Fitting a minibinder to a sulfur carrier protein

Near the tail of the molybdopterin synthase sulfur carrier subunit from Planctomycetota, just past a pair of prolines, an isoleucine sits in a loop. This greasy side chain is a landmark of the site we are looking at, which also takes in strands and a short stretch of helix. The subunit is our target, and its partner is a three-helix minibinder of 73 residues.

The target sequence: MKVTVKYSAQARAATGLGSEEIELDEPITVHDLVIRLARQHGSAFRRLALDAGGCPHPSLLVAIGDDQVRPGDHRRLASGEVVTIIPPISGG

The starting binder: SSLIEMLKNYIRQSIKVIKDPKYRKIAEKGFEELMEEVRRIMKSGSPKEKEKAADLLFDFDYAVQKIIELMNQ

Co-folded model of the target and the binder:
Amino acid sequence: MKVTVKYSAQARAATGLGSEEIELDEPITVHDLVIRLARQHGSAFRRLALDAGGCPHPSLLVAIGDDQVRPGDHRRLASGEVVTIIPPISGG
Amino acid sequence: SSLIEMLKNYIRQSIKVIKDPKYRKIAEKGFEELMEEVRRIMKSGSPKEKEKAADLLFDFDYAVQKIIELMNQ
């Protein structure tokens, strides 16, 4: 199955991508996707996406299609879905 | 809340972080014009219209983030 990931703000800068397709062997959660993306991309993206414990940052904003979800949401991804990653606003 | 509302709120908060009042005012004006355009595009609320609106918001957000980056130097 395939999902599309869209990167906004500093996530777009950190990955160098506006979007990418991710091929999955089976449905996974948003939590698992974020960790996979952190492994695929460099330390700049990992710092935005994960907390110090290696879990998705609680302030990360995630949407599946048009709907906001939490990074720890139990919702499994389906084929053809678009996941949007919006990092927290940098305070300065 | 919807993706469109998430992006609108994110941009609104980002503009407040612009330290230079001249650039903040320019960004506020541009955002007002963008919101008017998004409203026109989303007349029926179809998935295609939502996609186009989200793309415009993504591009505007990227520009705002670049202004913030430059102004914090």
């Amino acid at each position: 199955m395939k999902v599309t990931v869209k990167y906004s703000a500093q996530a777009r800068a950190a990955t160098g991508l506006g979007s990418e397709e991710i091929e999955l062997d089976e449905p996974i959660t948003v939590h698992d996707l974020v960790i996979r993306l952190a492994r695929q991309h460099g330390s700049a993206f990992r710092r935005l996406a994960l907390d110090a414990g290696g879990c998705p940052h609680p302030s990360l904003l995630v949407a599946i299609g048009d709907d906001q979800v939490r990074p720890g949401d139990h919702r499994r991804l389906a084929s053809g879905e678009v996941v949007t990653i919006i990092p927290p606003i940098s305070g300065g | 809340s919807s993706l469109i509302e998430m992006l609108k709120n994110y941009i609104r908060q980002s503009i407040k972080v612009i330290k230079d009042p001249k650039y903040r005012k320019i960004a506020e004006k541009g955002f007002e014009e963008l919101m008017e355009e998004v409203r026109r595009i989303m007349k029926s609320g179809s998935p295609k219209e939502k996609e186009k609106a989200a793309d415009l918001l993504f591009d505007f957000d990227y520009a705002v983030q670049k202004i913030i980056e430059l102004m914090n130097q």

Nothing here is measured in a lab; structures and outcomes alike are computed predictions.

At the start, the binder's first helix lays Leu3, Met6, Leu7 and Tyr10 across a largely nonpolar surface that includes target Leu61, Ala63, Ile86 and that loop isoleucine, Ile89. The third helix meets target Lys6, Ser8, Ala9 and Arg12. Each variant is compared with the parent, meaning the best design so far, and every swap is in the binder.

If p.Lys19Arg is made, is the predicted binder stronger or weaker? Neither; it is comparable, and the parent stays. Position 19 lies in a binder loop, where neither of these positively charged side chains keeps any lasting contact with the target.

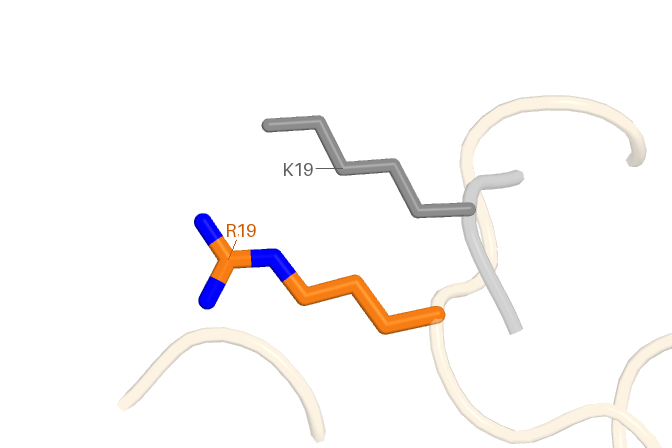
The p.Lys19Arg swap, with the old side chain in gray and the new in orange; target residues, blue in close-ups, are too distant to appear here. Dashes in these pictures mark polar contacts in a single prediction; the description keeps to bonds found in a majority of the models.

If we introduce p.Arg39Lys, should we expect the binder to improve? No, expect no meaningful change. This second-helix position does not engage the target with either residue. Elsewhere, binder Leu3 loses touch with target Ala63 at no apparent cost, and the swap is set aside.

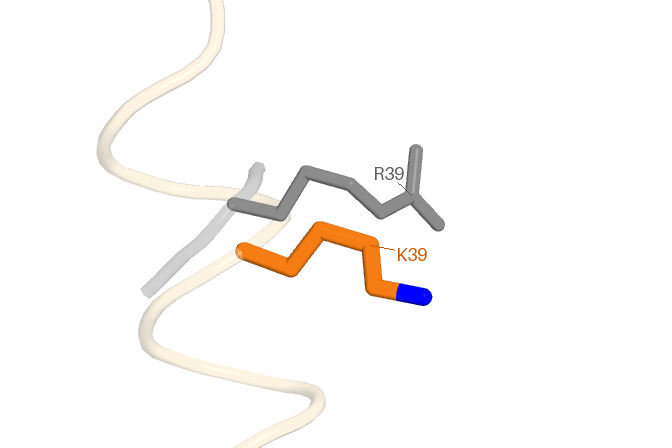
The p.Arg39Lys swap, with no target residue near enough to draw.

Where does the variant with p.Met6Lys and p.Asp55Glu land relative to the parent? Below it, in the prediction. Binder Met6, on the first helix, nestles among target Leu61, Ala63, Gln68 and Ile86, while binder Asp55, on the third, forms a salt bridge with target Lys6. The variant cannot be placed reliably on the target, so its contacts are unknown. Putting a charge into a mostly greasy patch is a plausible cause, although the two swaps cannot be judged separately.

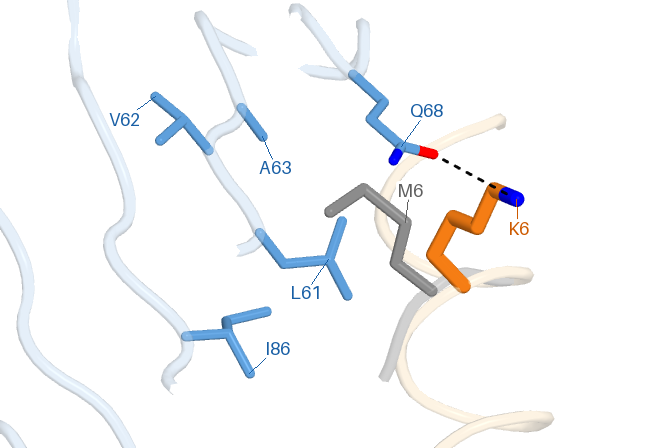
The p.Met6Lys swap beside target Leu61, Ala63, Gln68 and Ile86.

Is p.Met6Leu a predicted upgrade over the parent? No, it's a sideways move, and methionine stays. Leucine still meets target Leu61, Gln68 and Ile86 but misses Ala63, and binder Gln65 picks up a hydrogen bond to target Gln10. The patch seems to accept another nonpolar side chain of similar size.

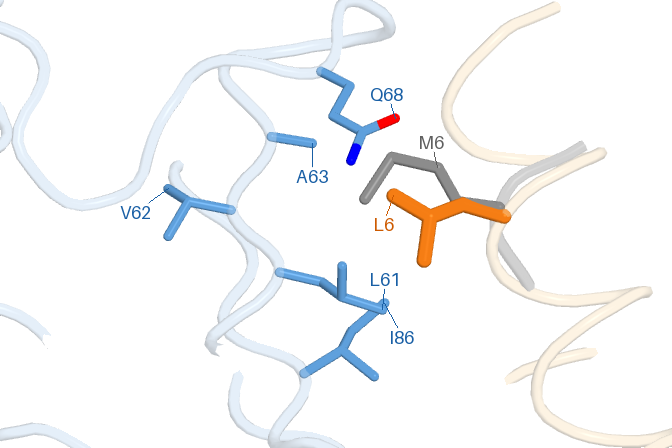
The p.Met6Leu swap beside target Leu61, Ala63, Gln68 and Ile86.

With p.Lys50Val and p.Tyr62Glu together, is the modelled binding stronger or weaker? Weaker. In the parent's third helix, Lys50 pairs with the negative charge of target Asp66, and Tyr62 rests against target Arg12. Valine cannot make that salt bridge, and glutamate, though opposite in charge to arginine, lacks the broad face of a ring. Either loss could matter, but the variant yields no trustworthy arrangement to inspect.

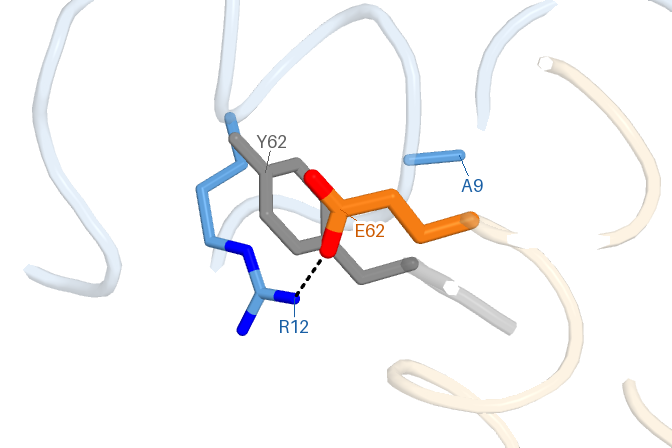
The p.Tyr62Glu swap with target Ala9 and Arg12.

Should we expect p.Met6Asn with p.Gln65Ile to improve the binder? No, expect a decline. The parent's Gln65, on the third helix, touches target Ala9, and its Met6 covers the patch around target Ile86. How the variant sits is uncertain. Asparagine is shorter and more polar than methionine, so the result fits a preference for nonpolar residues at binder position 6, though the isoleucine may share the blame.

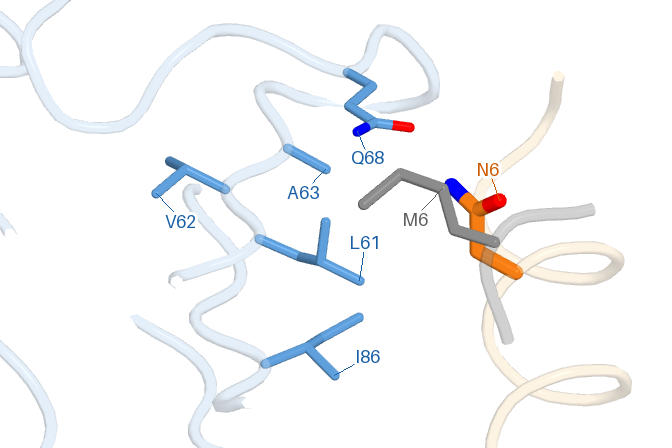
The p.Met6Asn swap beside target Leu61, Ala63, Gln68 and Ile86.

Where does the variant with p.Gln65Ala and p.Glu69Asp land? Far above the parent in predicted binding, so it becomes the new parent. Binder Ala65 keeps the contact with target Ala9, and its backbone makes a hydrogen bond to target Gln10. One helical turn along, binder Asp69 also bonds to Gln10, whereas Glu69 has no regular partner.

The effects spread. Binder Tyr10 now reaches target Pro87, binder Tyr62 reaches target Ala13, and binder Asp61 trades a hydrogen bond to the backbone of target Ala9 for close packing there. Binder Leu3 slips off target Ala63. Shorter side chains may let the third helix settle more snugly, but the credit belongs to the pair.

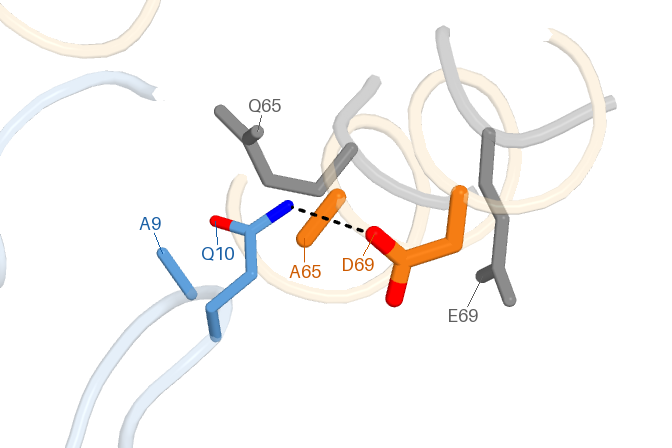
The p.Gln65Ala and p.Glu69Asp swaps with target Ala9 and Gln10.

Is p.Gln13Phe an upgrade over this parent? No, it's a large predicted downgrade. Binder Gln13, on the first helix, leans against target Ile89. Phenylalanine looks like a natural partner for isoleucine, yet the variant has no dependable placement on the target. A rigid ring may be too bulky beside this loop, though there are no contacts to confirm that.

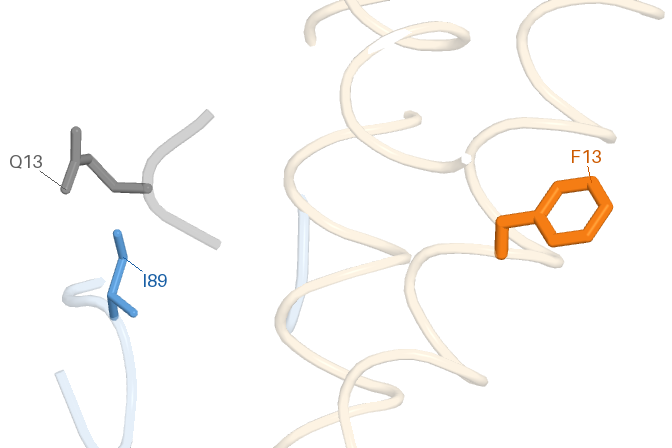
The p.Gln13Phe swap near target Ile89, with the variant laid onto the parent's pose.

If p.Val17Lys and p.Ile41Leu are made, is the predicted binder stronger or weaker? Weaker. Binder Val17, on the first helix, touches target Ile89; lysine keeps that contact and extends to target Gly91. Position 41, on the second helix, stays out of the interface either way. The contacts do not explain the decline, which could come from a charge beside the isoleucine or from altered packing within the binder.

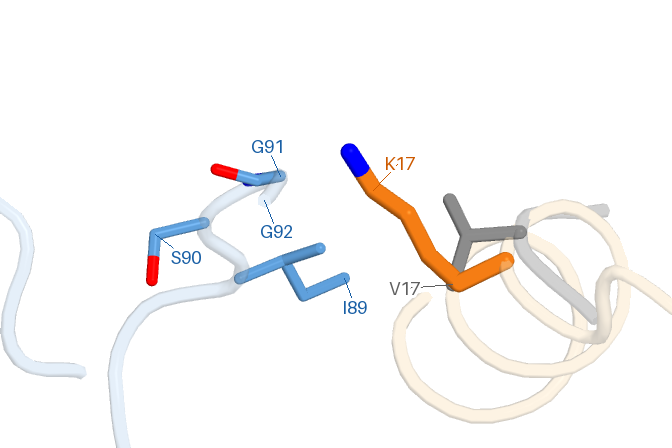
The p.Val17Lys swap with target Ile89, Ser90, Gly91 and Gly92.

If we introduce p.Ser1Pro, should we expect an improvement? No, expect much the same, so the parent stands. At the binder's tip, serine donates or accepts a hydrogen bond with target Asp66, while proline instead lies against target Gln68. One modest interaction appears to replace another.

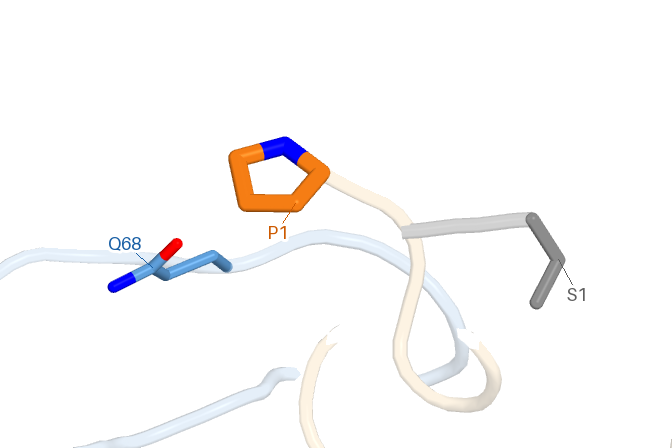
The p.Ser1Pro swap near target Gln68, with the old binder laid onto the new pose.

Where does p.Ser1Pro combined with p.Phe58Leu land relative to the parent? Above it, by prediction, and both swaps are carried forward. Proline again exchanges target Asp66 for Gln68. On the third helix, Phe58 spans target Lys6, Tyr7, Ser8 and Thr84, whereas leucine keeps to Lys6 and Ser8. A new salt bridge joins binder Glu51 to target Lys6. Since proline alone changes little, leucine is the likely source of the gain, alone or in concert with it. Perhaps the smaller side chain leaves the target's lysine room to find another partner.

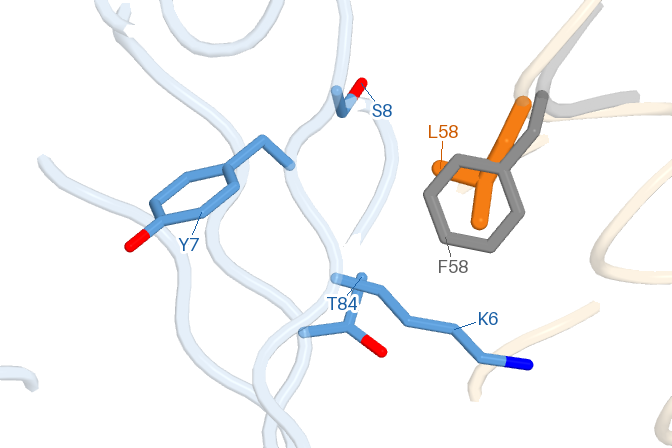
The p.Phe58Leu swap with target Lys6, Tyr7, Ser8 and Thr84.

Is p.Leu3Pro with p.Glu51Asp an upgrade? No, it's a steep downgrade in modelled binding. Binder Leu3, early in the first helix, fits against target Ala63, Asp66 and Thr84, and its backbone hydrogen bonds with Asp66. Proline, which has no backbone NH to donate, touches target Ala63, Gly65 and Asp66 but loses those bonds and the Thr84 contact. Meanwhile the shorter Asp51 drops the salt bridge to target Lys6. Either loss may be responsible, and a new backbone bond between binder Pro1 and target Gln68 does not make up the difference.

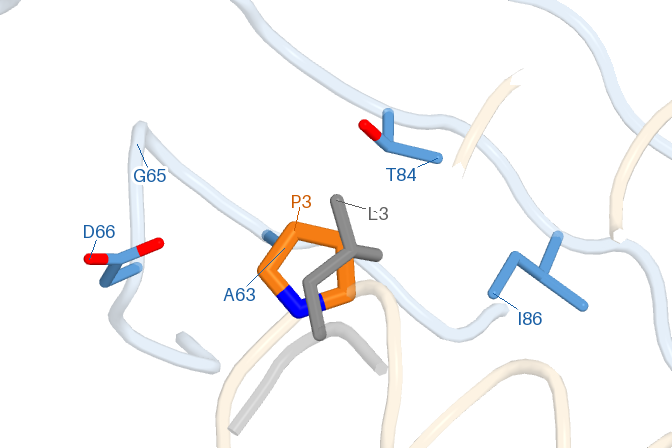
The p.Leu3Pro swap with target Ala63, Gly65, Asp66, Thr84 and Ile86.

Does p.Ala65Lys give a stronger or weaker predicted binder? Much weaker. Alanine sits against target Ala9 and Gln10, and lysine touches both and adds Ala13. Touching more of the target need not mean fitting it better. A long, charged side chain probably disturbs a spot where the two proteins approach closely, which agrees with the earlier gain from the pair that shrinks this residue.

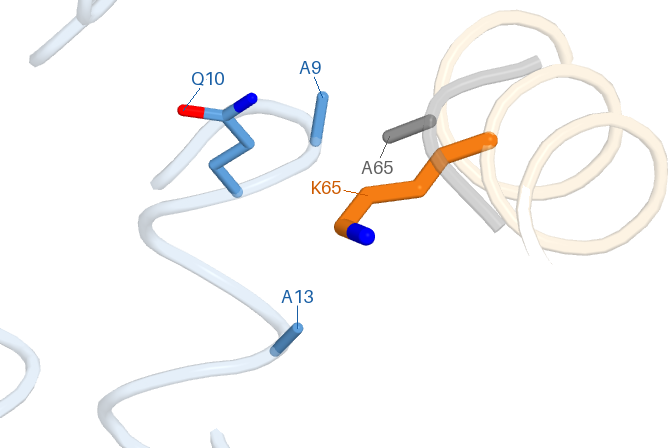
The p.Ala65Lys swap with target Ala9, Gln10 and Ala13.

If we introduce p.Ser14Leu, should we expect the binder to improve? Yes, improvement is expected, and this variant becomes the parent. Serine on the first helix only grazes target Ile89, while leucine makes a solid nonpolar contact with it. Binder Gln13 eases away from Ile89, binder Leu58 gains target Thr84, and binder Asp61 settles against target Ser8. Covering the isoleucine with a similarly greasy side chain is the likely benefit.

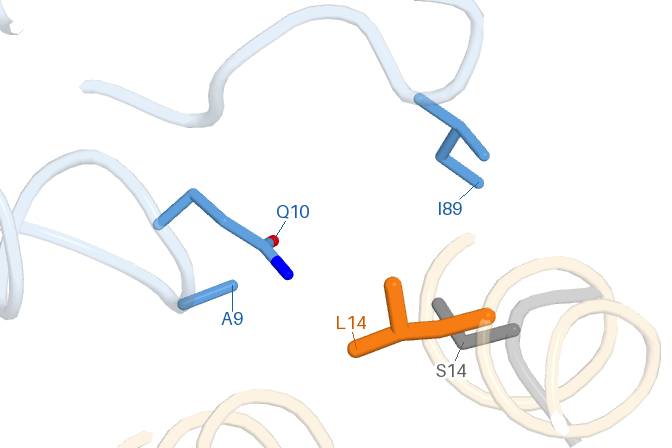
The p.Ser14Leu swap with target Ala9, Gln10 and Ile89.

Where does p.Tyr62Val land relative to that parent? Far below it, in the prediction. Tyrosine lies across target Arg12 and Ala13, but valine reaches only Arg12. Its neighbors on the third helix loosen too: Leu58 loses target Thr84, Asp61 its packing against target Ser8, and Ala65 its contact with target Gln10. The large ring seems to help seat this whole stretch.

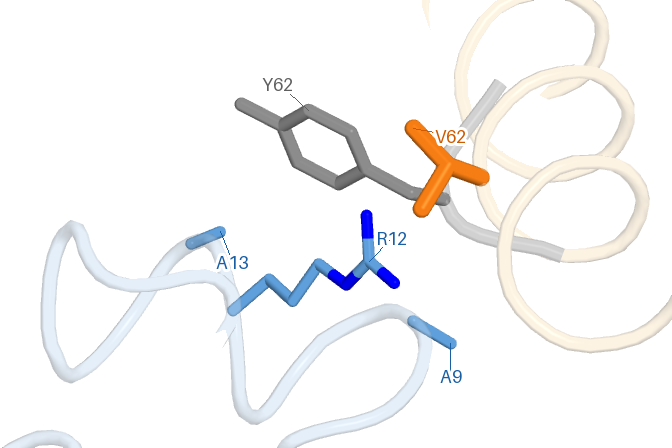
The p.Tyr62Val swap with target Ala9, Arg12 and Ala13.

Is p.Leu14Met an upgrade for predicted binding? No, it's a sideways move, and leucine stays. Methionine holds on to target Ile89 and adds Ala9, and binder Asp69 regains a hydrogen bond to target Gln10. Against that, binder Leu3 and Met6 lose target Ala63 and Leu61, respectively. Either nonpolar residue appears to serve at position 14.

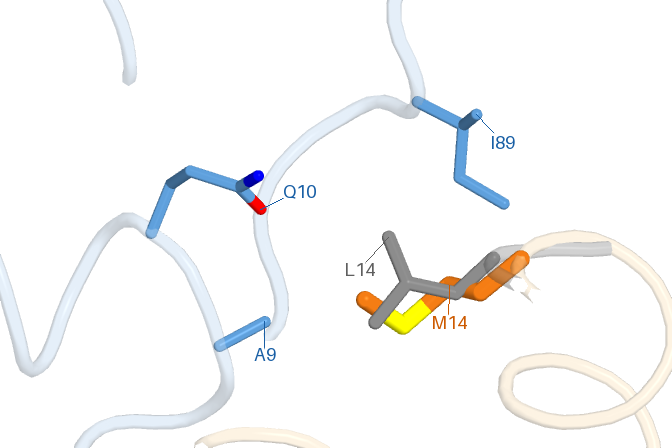
The p.Leu14Met swap with target Ala9, Gln10 and Ile89.

If p.Gln13Trp and p.Asp61Trp are made, is the computed binding stronger or weaker? Much weaker. Binder Gln13 only brushes target Ile89 in this parent, but binder Asp61 tucks against target Ser8 and Ala9, hydrogen bonding to the serine and to the alanine's backbone. No credible binding arrangement emerges for the variant. Tryptophan is unlikely to reproduce aspartate's compact polar fit, and a ring at position 13 already fares badly on its own, so either swap could be responsible.

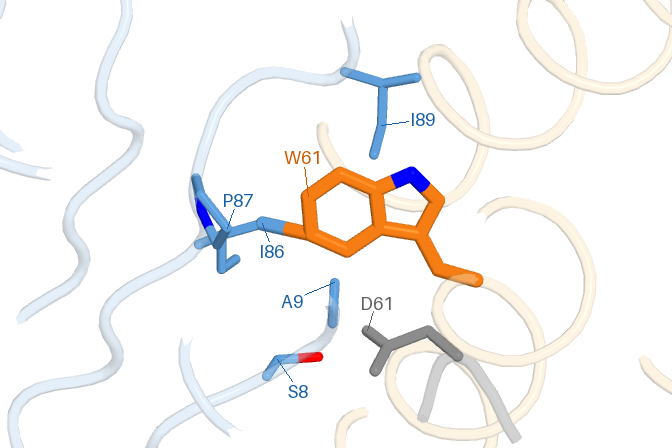
The p.Asp61Trp swap with target Ser8, Ala9, Ile86, Pro87 and Ile89.

The best design overall carries p.Ser1Pro, p.Ser14Leu, p.Phe58Leu, p.Gln65Ala and p.Glu69Asp. It is predicted to bind far better than the starting design, and its interface is modelled with confidence.

Its sequence: PSLIEMLKNYIRQLIKVIKDPKYRKIAEKGFEELMEEVRRIMKSGSPKEKEKAADLLLDFDYAVAKIIDLMNQ

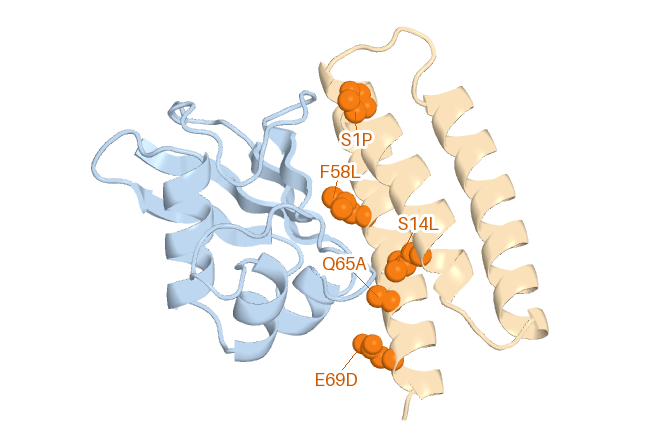
The final complex, with the target in pale blue, the binder in pale orange and the side chains that differ from the start as orange spheres.

So what does this target want? On the binder's first helix, the predictions favor a nonpolar stripe of Leu3, Met6, Leu7, Tyr10 and Leu14, running from target Leu61 and Ala63 across Ile86 to Ile89. Leucine and methionine do about equally well at binder positions 6 and 14. Hydrogen bonds pin the stripe, from the backbone of binder Leu3 to target Asp66 and from binder Tyr10 to the backbone of target Pro87.

On the third helix, they favor closely matched sizes: leucine at 58 beside target Lys6 and Ser8, aspartate at 61 for target Ser8 and Ala9, tyrosine at 62 over target Arg12 and Ala13, and alanine at 65, together with aspartate at 69, near target Gln10. Salt bridges flank these, linking binder Lys50 to target Asp66, binder Glu51 and Asp55 to target Lys6, and binder Asp59 to target Arg12.

The predictions argue most clearly against phenylalanine at binder position 13, valine at 62 and lysine at 65. With less certainty, because these swaps come in pairs, they also discourage proline at 3, polar or charged residues at 6, lysine at 17, bulk at 61 and breaking the salt bridges at 50 and 51.